The target was a DUF7426 domain-containing protein from Rhodococcus.

Target sequence: MATELDDLSLHLDPSLYLPIRGTVYEITAPTITEADRIRELIWAKPLGAEELHDEIVTMLGASHAKMAADGVLSPERDHAGMTALVHFGASAILGRAYWEFEHLASRIDIAALIAGLEKS

Starting nanobody (each chain is numbered sequentially, without an antibody scheme): QVQLVESGGGSVQAGGSLRLSCAASGTLNGFFIVGWFRQAPGKEREGVAALFIIDQKTYYADSVKGRFTVSLDNAKNTVYLQMNSLKPEDTALYYCAAIDLSFADSSTGGLYLYWGQGTQVTVSA

In silico complex, binder last:
């Protein structure tokens, strides 16, 4: 038997942290099975509004209830859930692009945004 | 490899309308975002409108808000740009571009951004 490494929890925090009006919401990473399902979902046809809402609520998990108690607005909750779906279902780079897009789109250069993300 | 082909450009008088099409050679379900860009002679390329495929959320440059509408026909693998109330300042070569979701693991460090060849829009005073 060669080597046993330290528990990964000492070295990796897989959560996504989304600040909304000064409060940071932790989105727990999905399991392998759930992440694979989300990845397939994202490659599928665009979802209807009801199905997308259900996926957002599921993705937010325990933080959905916390957001509700804190008075988070429904567009804010939706944006956070969509960001998490993209983050865990596609990539962290695309999740950040989704999170920041409206702010950066007012600067009119989507291609520069993507190039900037690749550089970092 | 997916190809994007723009069509629908042409010449119109100010106040007129045109609808541009961006047809993909394969399914658009594999894309993250499809956007419209334009470049006038002697000017820098600028973003015009964008649509996220997953939720169809749309964004517009301030200069075109209320006049241009981007939409998706998923069955035809086509994104449209409806341009109304056209102005001479809208004269440009219009491109569509798309980002491929299949690059979810960035081990190569880059994103694939697919560009069309462009379609000319000319608006006369």
């Amino acid at each position: 038997m060669a080597t046993e490494l330290d528990d990964l929890s000492l070295h990796l925090d897989p959560s996504l942290y989304l600040p909304i009006r000064g409060t940071v919401y932790e989105i727990t990473a999905p399991t392998i099975t759930e992440a694979d399902r989300i990845r397939e979902l994202i490659w599928a046809k665009p979802l209807g509004a009801e199905e997308l809402h259900d996926e957002i609520v599921t993705m937010l998990g325990a933080s959905h209830a916390k957001m509700a108690a804190d008075g988070v607005l429904s567009p804010e909750r939706d944006h956070a859930g969509m960001t998490a779906l993209v983050h865990f279902g596609a990539s962290a780079i695309l999740g950040r692009a989704y999170w920041e897009f409206e702010h950066l789109a007012s600067r009119i250069d989507i291609a520069a945004l993507i190039a900037g993300l690749e550089k970092s | 490899q997916v190809q994007l082909v723009e069509s629908g450009g042409g010449s119109v008088q100010a106040g007129g309308s045109l609808r541009l099409s961006c047809a993909a050679s394969g399914t658009l379900n594999g894309f993250f975002i499809v956007g419209w860009f334009r470049q006038a002679p002697g000017k820098e390329r600028e973003g015009v409108a964008a649509l996220f495929i997953i939720d169809q959320k749309t964004y517009y440059a301030d200069s075109v808000k209320g006049r241009f509408t981007v939409s998706l026909d998923n069955a035809k693998n086509t994104v449209y740009l409806q341009m109304n109330s056209l102005k001479p300042e809208d004269t440009a070569l219009y491109y569509c571009a798309a980002i491929d979701l299949s690059f979810a693991d960035s081990s190569t460090g880059g994103l694939y951004l697919y560009w069309g060849q462009g379609t000319q829009v000319t608006v006369s005073a």

All structures and changes in binding described here were predicted by a computational model, and none was measured.

## Mutant 1

Phe52Tyr/Lys57Arg/Leu101Phe/Gly109Asn was predicted to impair binding severely. In the starting nanobody, Phe52 in CDR2 had rested against target Tyr98 and Phe101, and Leu101 in CDR3 against target Ile42 and Trp43. Binder Lys57 and Gly109 had made little or no contact. An added hydroxyl or a bulkier ring may have disturbed these hydrophobic contacts, but the mutant could not be placed reliably on the target.

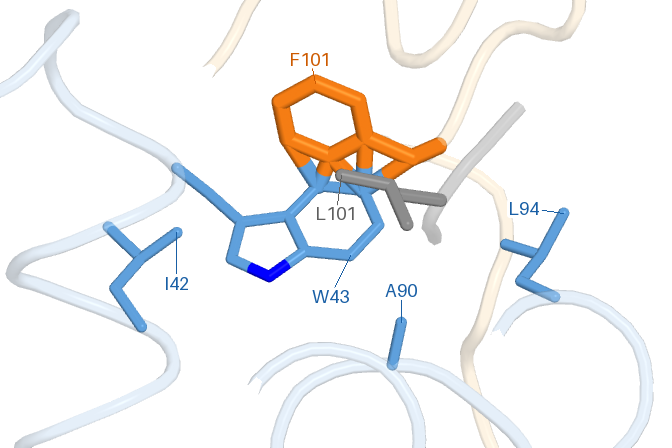
Leu101Phe is shown near target Ile42, Trp43, Ala90 and Leu94, with the old side chain gray, the new one orange and target residues blue. Here and below, any dashes link polar atoms that lie close in one sampled model; a bond that most other predictions lack is treated as absent in the text.

## Mutant 2

Predicted binding was much weaker with Gly30Ala/Phe52Tyr/Ser102Gly/Leu111Val, and the model found no dependable binding arrangement. Binder Ser102 had contacted target Trp43, which Gly30 in CDR1 only grazed, and binder Leu111 had lain against target Glu118. Shortening the two CDR3 side chains could have removed useful contact. Phe52Tyr, shared with mutant 1, was another suspect but was not tested alone.

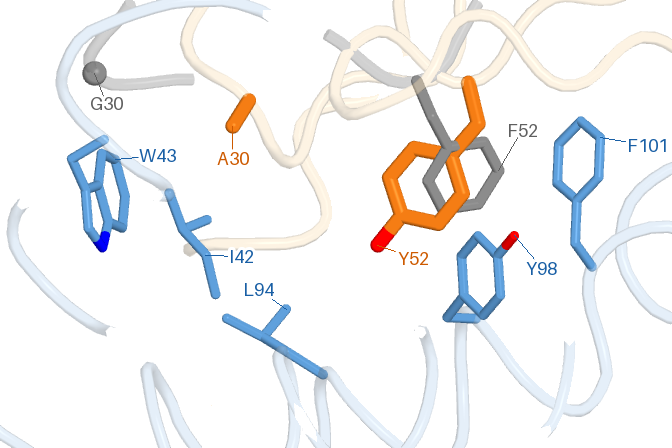
Phe52Tyr and Gly30Ala are shown with target Ile42, Trp43, Leu94, Tyr98 and Phe101.

## Mutant 3

Phe32Leu/Gly110Thr was far inferior to the starting design by the score, and its position on the target was uncertain. The CDR1 ring of Phe32 had covered target Val86 and Leu94, a nonpolar surface that the smaller leucine might have filled less well. Binder Gly110 had only brushed target Glu118, although a branched threonine there could have restricted the CDR3 backbone.

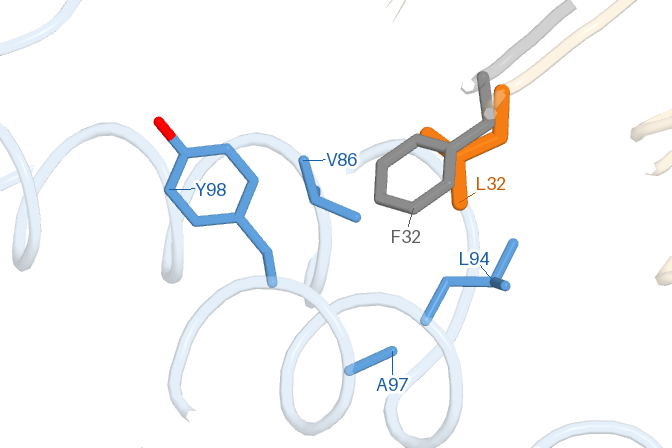
Phe32Leu is shown beside target Val86, Leu94, Ala97 and Tyr98.

## Mutant 4

Phe32Trp/Ala50Arg was predicted to impair binding greatly and gave no trustworthy complex. Binder Ala50 in CDR2 had sat against the ring of target Phe101, where a long, charged arginine would probably be hard to accommodate. Tryptophan kept binder position 32 aromatic but may have been too large for the site at target Val86 and Leu94.

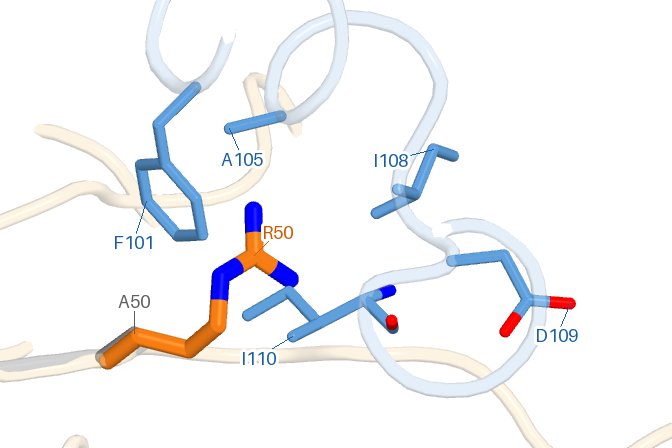
Ala50Arg, laid onto the earlier design's pose, is shown with target Phe101, Ala105, Ile108, Asp109 and Ile110.

## Mutant 5

With Tyr59Phe/Leu101Val, predicted binding was weaker. The new phenylalanine in CDR2 kept the tyrosine's contacts with target Phe101 and Glu102 and also reached Ala105. The shorter valine left target Ile42 and Trp43 for Leu94.

The nanobody also shifted. Its Asn29 moved from target Ala44 to Trp43, its Gly30 formed a backbone hydrogen bond with target Ile42, and its Phe31 met target Arg39. Binder Phe32, however, came away from target Val86 and Leu94, and the new contacts apparently did not make up for the lost hydrophobic packing.

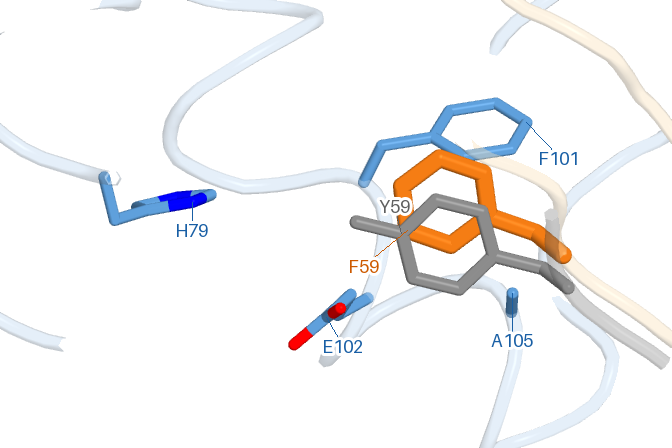
Tyr59Phe is shown with target His79, Phe101, Glu102 and Ala105.

## Mutant 6

Ala50Tyr/Phe52Asp/Tyr59His/Leu101Met scored far below the starting design, and no credible placement emerged. The original residues at binder positions 50, 52 and 59 had all contacted target Phe101. Adding bulk at the first, charge at the second and a smaller polar ring at the third probably disrupted the enclosure of that side chain. The effect of methionine near target Ile42 and Trp43 could not be separated out.

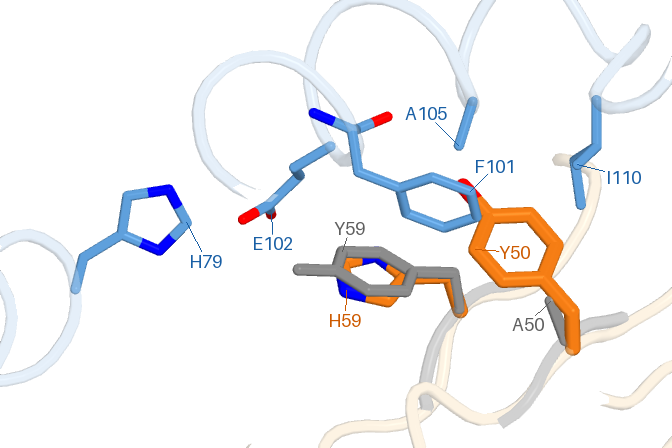
Tyr59His and Ala50Tyr, laid onto the earlier design's pose, are shown with target His79, Phe101, Glu102, Ala105 and Ile110.

## Mutant 7

Tyr59Asp/Ser102Arg was predicted to impair binding. The aspartate touched target Phe101 and Ala105 but lost the tyrosine's contact with Glu102, while the arginine stayed against target Trp43. The nanobody shifted as in mutant 5, gaining the same CDR1 contacts and again pulling its Phe32 off target Val86 and Leu94. Both mutants had replaced binder Tyr59, suggesting that it helped to hold the original orientation.

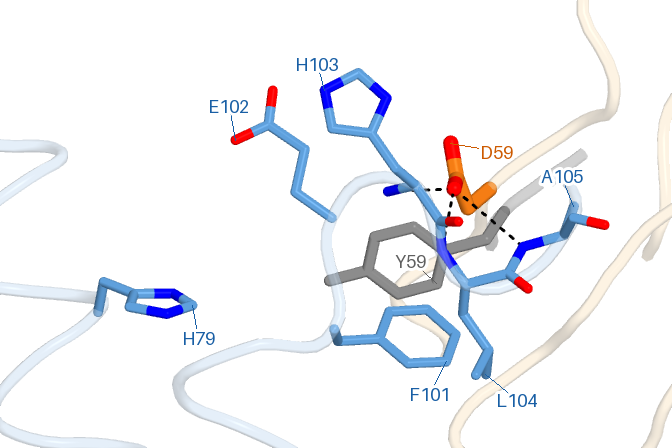
Tyr59Asp is shown near target His79, Phe101, Glu102 and Ala105.

## Mutant 8

For Phe52Thr/Ile99Leu, predicted binding was far weaker and the bound structure was unresolved. A small, polar threonine was unlikely to replace the broad contact that binder Phe52 had made with target Tyr98 and Phe101. The CDR3 mutation was more conservative, although it reshaped a side chain that had lain against target Ile114.

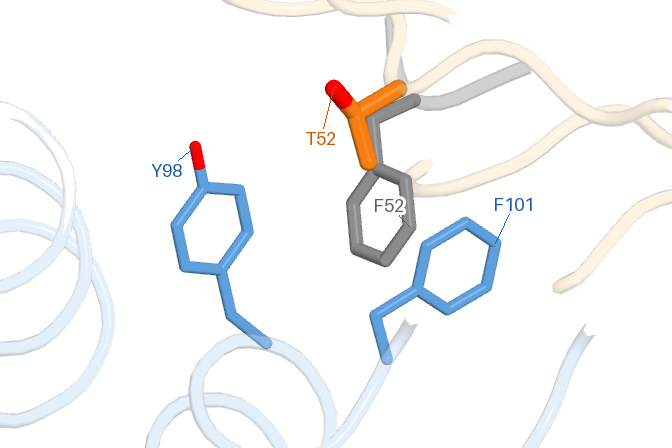
Phe52Thr is shown next to target Tyr98 and Phe101.

## Mutant 9

Leu28Ile/Gly30Asn/Ile33Leu/Thr108Pro was predicted to improve binding, and it became the best design so far. In CDR1, Asn30 settled against target Trp43, which the glycine had only skimmed, and Leu33 maintained the isoleucine's contact with target Phe101. Binder positions 28 and 108 had no consistent target contact before or after, although proline may have stiffened CDR3. The added contact with the tryptophan was a plausible contributor, but no mutation was isolated, and all four were carried forward.

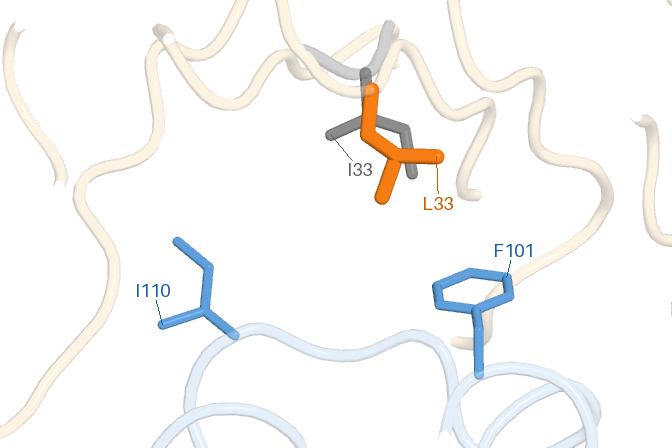
Ile33Leu is shown with target Phe101 and Ile110.

## Mutant 10

Asp55Trp/Tyr59Met was far inferior to mutant 9 by the score, with no reliable model of the complex. Binder Asp55 in CDR2 had contacted target Met82 and formed a hydrogen bond with target Tyr98. Tryptophan removed the hydrogen-bonding carboxylate and added considerable bulk. Methionine replaced a ring that had spanned target Phe101, Glu102 and Ala105, so either mutation could have been responsible.

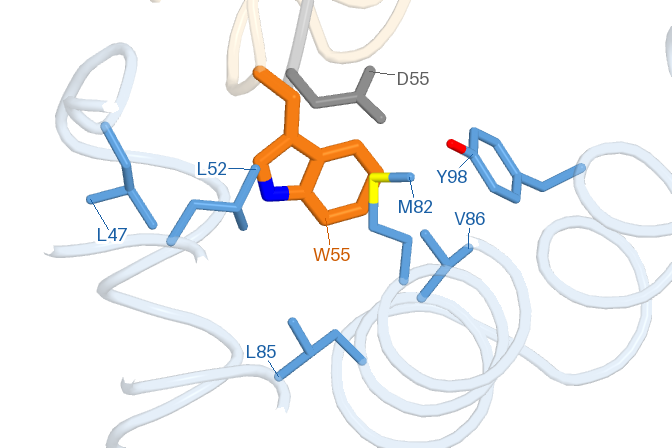
Asp55Trp is shown among target Leu47, Leu52, Met82, Val86 and Tyr98.

## Mutant 11

Predicted binding fell sharply with Phe52Ile/Leu111Met. The isoleucine still reached target Tyr98 and Phe101, while the methionine exchanged the leucine's contact with target Ile93 for Leu94 and Leu117. Elsewhere, binder Leu101 lost target Ile42. These changes did not fully explain the size of the drop, although an aliphatic side chain may have matched the two target rings less well than phenylalanine did.

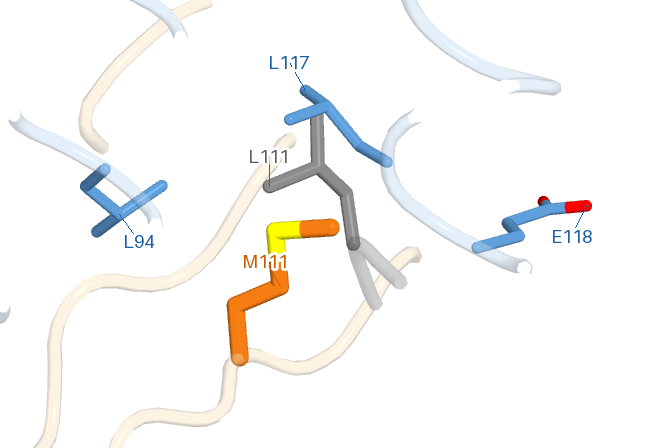
Leu111Met, with the old binder laid onto the new pose, is shown near target Leu94, Leu117 and Glu118.

## Mutant 12

Leu33Ile/Ile53Val was predicted to impair binding relative to mutant 9. The restored isoleucine at binder position 33 no longer held target Phe101, although it had done so in the starting design. Position 53 in CDR2 remained in marginal contact with target Pro46. Binder Phe32 also lost target Tyr98, and binder Leu101 lost target Ile42. Leucine thus appeared to suit position 33 better in this background, though the valine may have contributed.

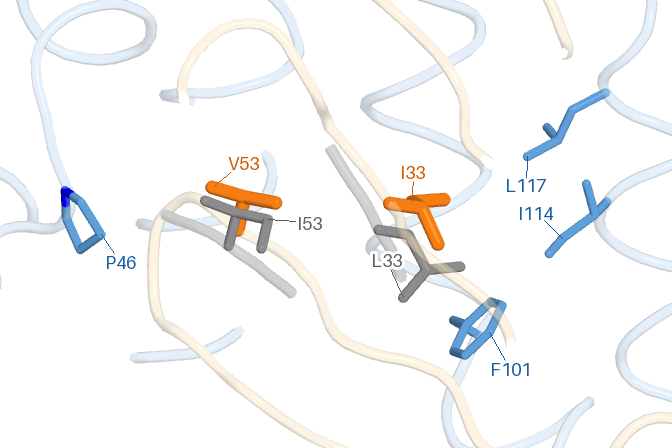
Leu33Ile and Ile53Val are shown with target Pro46, Phe101, Ile114 and Leu117.

## Mutant 13

Phe32Leu/Leu33Phe gave much weaker predicted binding and could not be positioned with confidence. In the best design so far, binder Phe32 had covered target Val86, Leu94, Ala97 and Tyr98, and binder Leu33 had met target Phe101. Swapping these neighbors preserved the composition of CDR1, which suggested that the location of the ring mattered more than overall hydrophobicity.

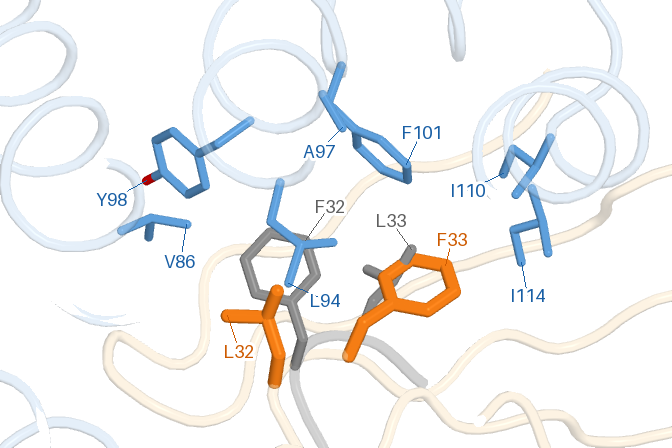
Phe32Leu and Leu33Phe are shown with target Val86, Leu94, Tyr98, Phe101 and Ile110.

## Mutant 14

Phe32Ile/Gly109Ala was predicted to impair binding markedly, and its binding mode was unclear. Binder Gly109 in CDR3 had made only glancing contact with target Glu118. The likelier cause was the loss of the Phe32 ring, since a shorter, branched isoleucine would be expected to cover less of target Val86, Leu94, Ala97 and Tyr98.

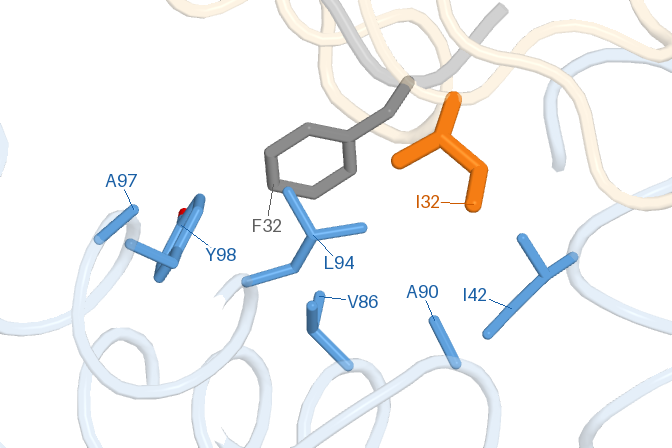
Phe32Ile is shown among target Ile42, Val86, Leu94, Ala97 and Tyr98.

## Mutant 15

Phe103Ser/Gly109Ala was far superior to mutant 9 by the score and replaced it as the best design so far, with both mutations retained. Binder position 103 made no persistent target contact as either residue, and Ala109 only brushed target Glu118, as the glycine had. Elsewhere, binder Ala50 gained target Ile108, while binder Asn29 and Asn30 lost their packing against target Ala44 and Trp43, respectively.

These contacts did not account for so large a gain, which may have come from a change in the shape or flexibility of CDR3. Because Gly109Ala was tolerated here, the result also pointed to Phe32Ile as the main liability in mutant 14.

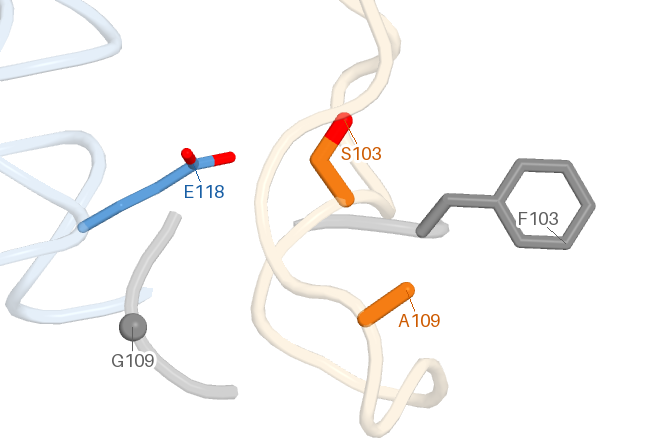
Phe103Ser and Gly109Ala are shown with target Glu118.

## Mutant 16

With Ile54Leu/Leu101Gly/Ala109Pro/Leu113Phe, predicted binding was much weaker than for mutant 15. Leu54 in CDR2 kept its contacts with target Ile42 and Met82 and its backbone hydrogen bond to Leu47, against which it now also packed.

The losses fell largely in CDR3. Gly101 gave up the leucine's hold on target Ile42 and Trp43, only grazing Trp43 and Leu94. Binder Phe113 lost target Ile110, and Pro109 made no lasting contact. Binder Leu33, Ala50 and Ser102 also separated from target Ile110, Ile108 and Trp43, respectively. This loss of hydrophobic packing probably outweighed the new contacts of binder Asn29 with target Ala44 and Lys45.

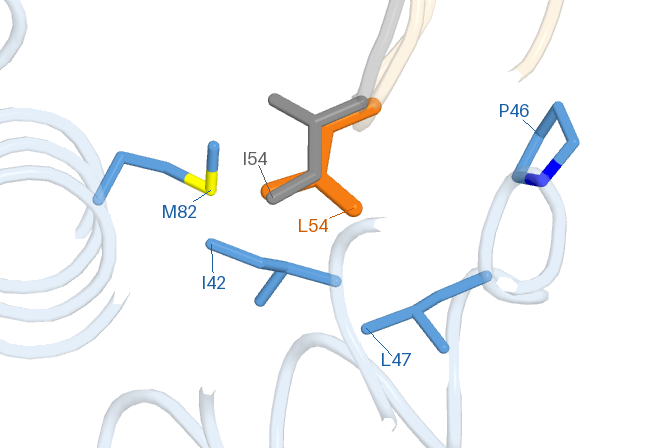
Ile54Leu is shown with target Ile42, Pro46, Leu47 and Met82.

## Mutant 17

Tyr59Glu/Asp105Ser was predicted to impair binding substantially. Binder Tyr59 had lain across target Phe101, Glu102 and Ala105 and formed a hydrogen bond with Glu102. The glutamate still touched Phe101 and Ala105, but it lost that bond and placed a negative charge beside Glu102, probably causing repulsion. Binder position 105 in CDR3 lost only slight contacts with target Ala90 and Ser91. Binder Asn29 regained target Ala44, but Leu33 and Ala50 came away from target Ile110 and Ile108.

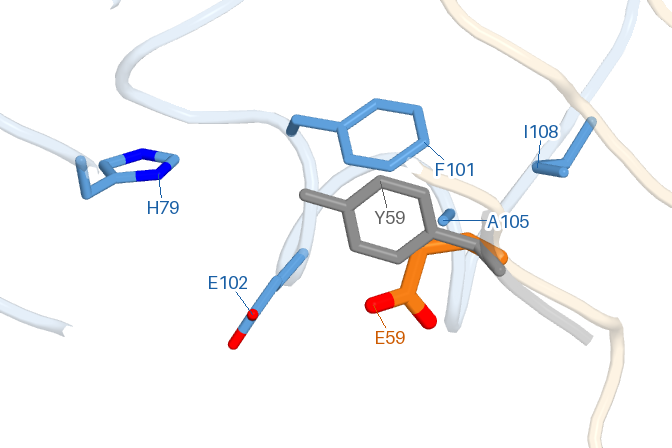
Tyr59Glu is shown with target His79, Phe101, Glu102, Ala105 and Ile108.

## Best design and target preferences

Mutant 15 was the best design overall, carrying Leu28Ile/Gly30Asn/Ile33Leu/Phe103Ser/Thr108Pro/Gly109Ala. Its predicted binding was far stronger than that of the starting nanobody, and its interface was modelled with confidence.

Final sequence: QVQLVESGGGSVQAGGSLRLSCAASGTINNFFLVGWFRQAPGKEREGVAALFIIDQKTYYADSVKGRFTVSLDNAKNTVYLQMNSLKPEDTALYYCAAIDLSSADSSPAGLYLYWGQGTQVTVSA

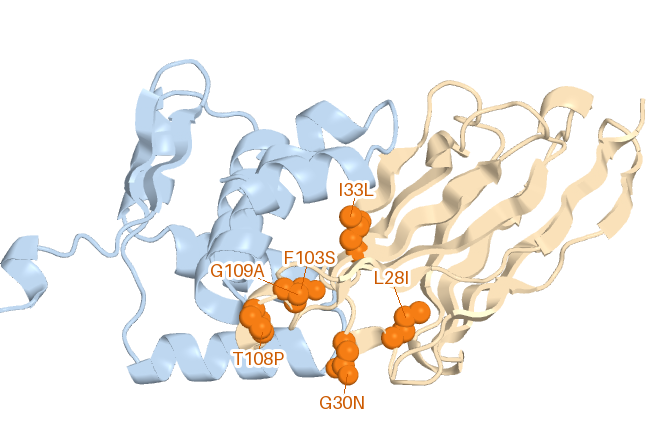
The whole final complex is shown with the target pale blue, the binder pale orange and the side chains that differ from the start as orange spheres.

The predictions favored a mostly hydrophobic interface built around three aromatic binder residues. Phe32 covered target Val86, Leu94, Ala97 and Tyr98, Phe52 met target Tyr98 and Phe101, and Tyr59 lay across target Phe101 and Ala105 while hydrogen-bonding to Glu102. Every mutant that replaced one of these scored lower, although each carried other mutations too.

Aliphatic side chains were favored around this core: Leu101 against target Ile42 and Trp43, Ile54 against target Ile42 and Met82, and a small Ala50 against target Phe101 and Ile108. Binder Leu33, Ile99 and Leu113 joined framework Phe37 around target Ile110, and binder Leu111 reached target Ile93, Ile114 and Leu117. Polar support came from binder Asp55, which hydrogen-bonded to target Tyr98, and binder Lys57, which hydrogen-bonded to target His79 and formed a salt bridge with Glu102.

The predictions argued against acidic residues near target Glu102, bulky side chains at binder positions 50 and 55, and shortening binder Leu101. They favored keeping the aromatic core intact and varying the CDR1 and CDR3 positions around it, including those with little direct contact with the target.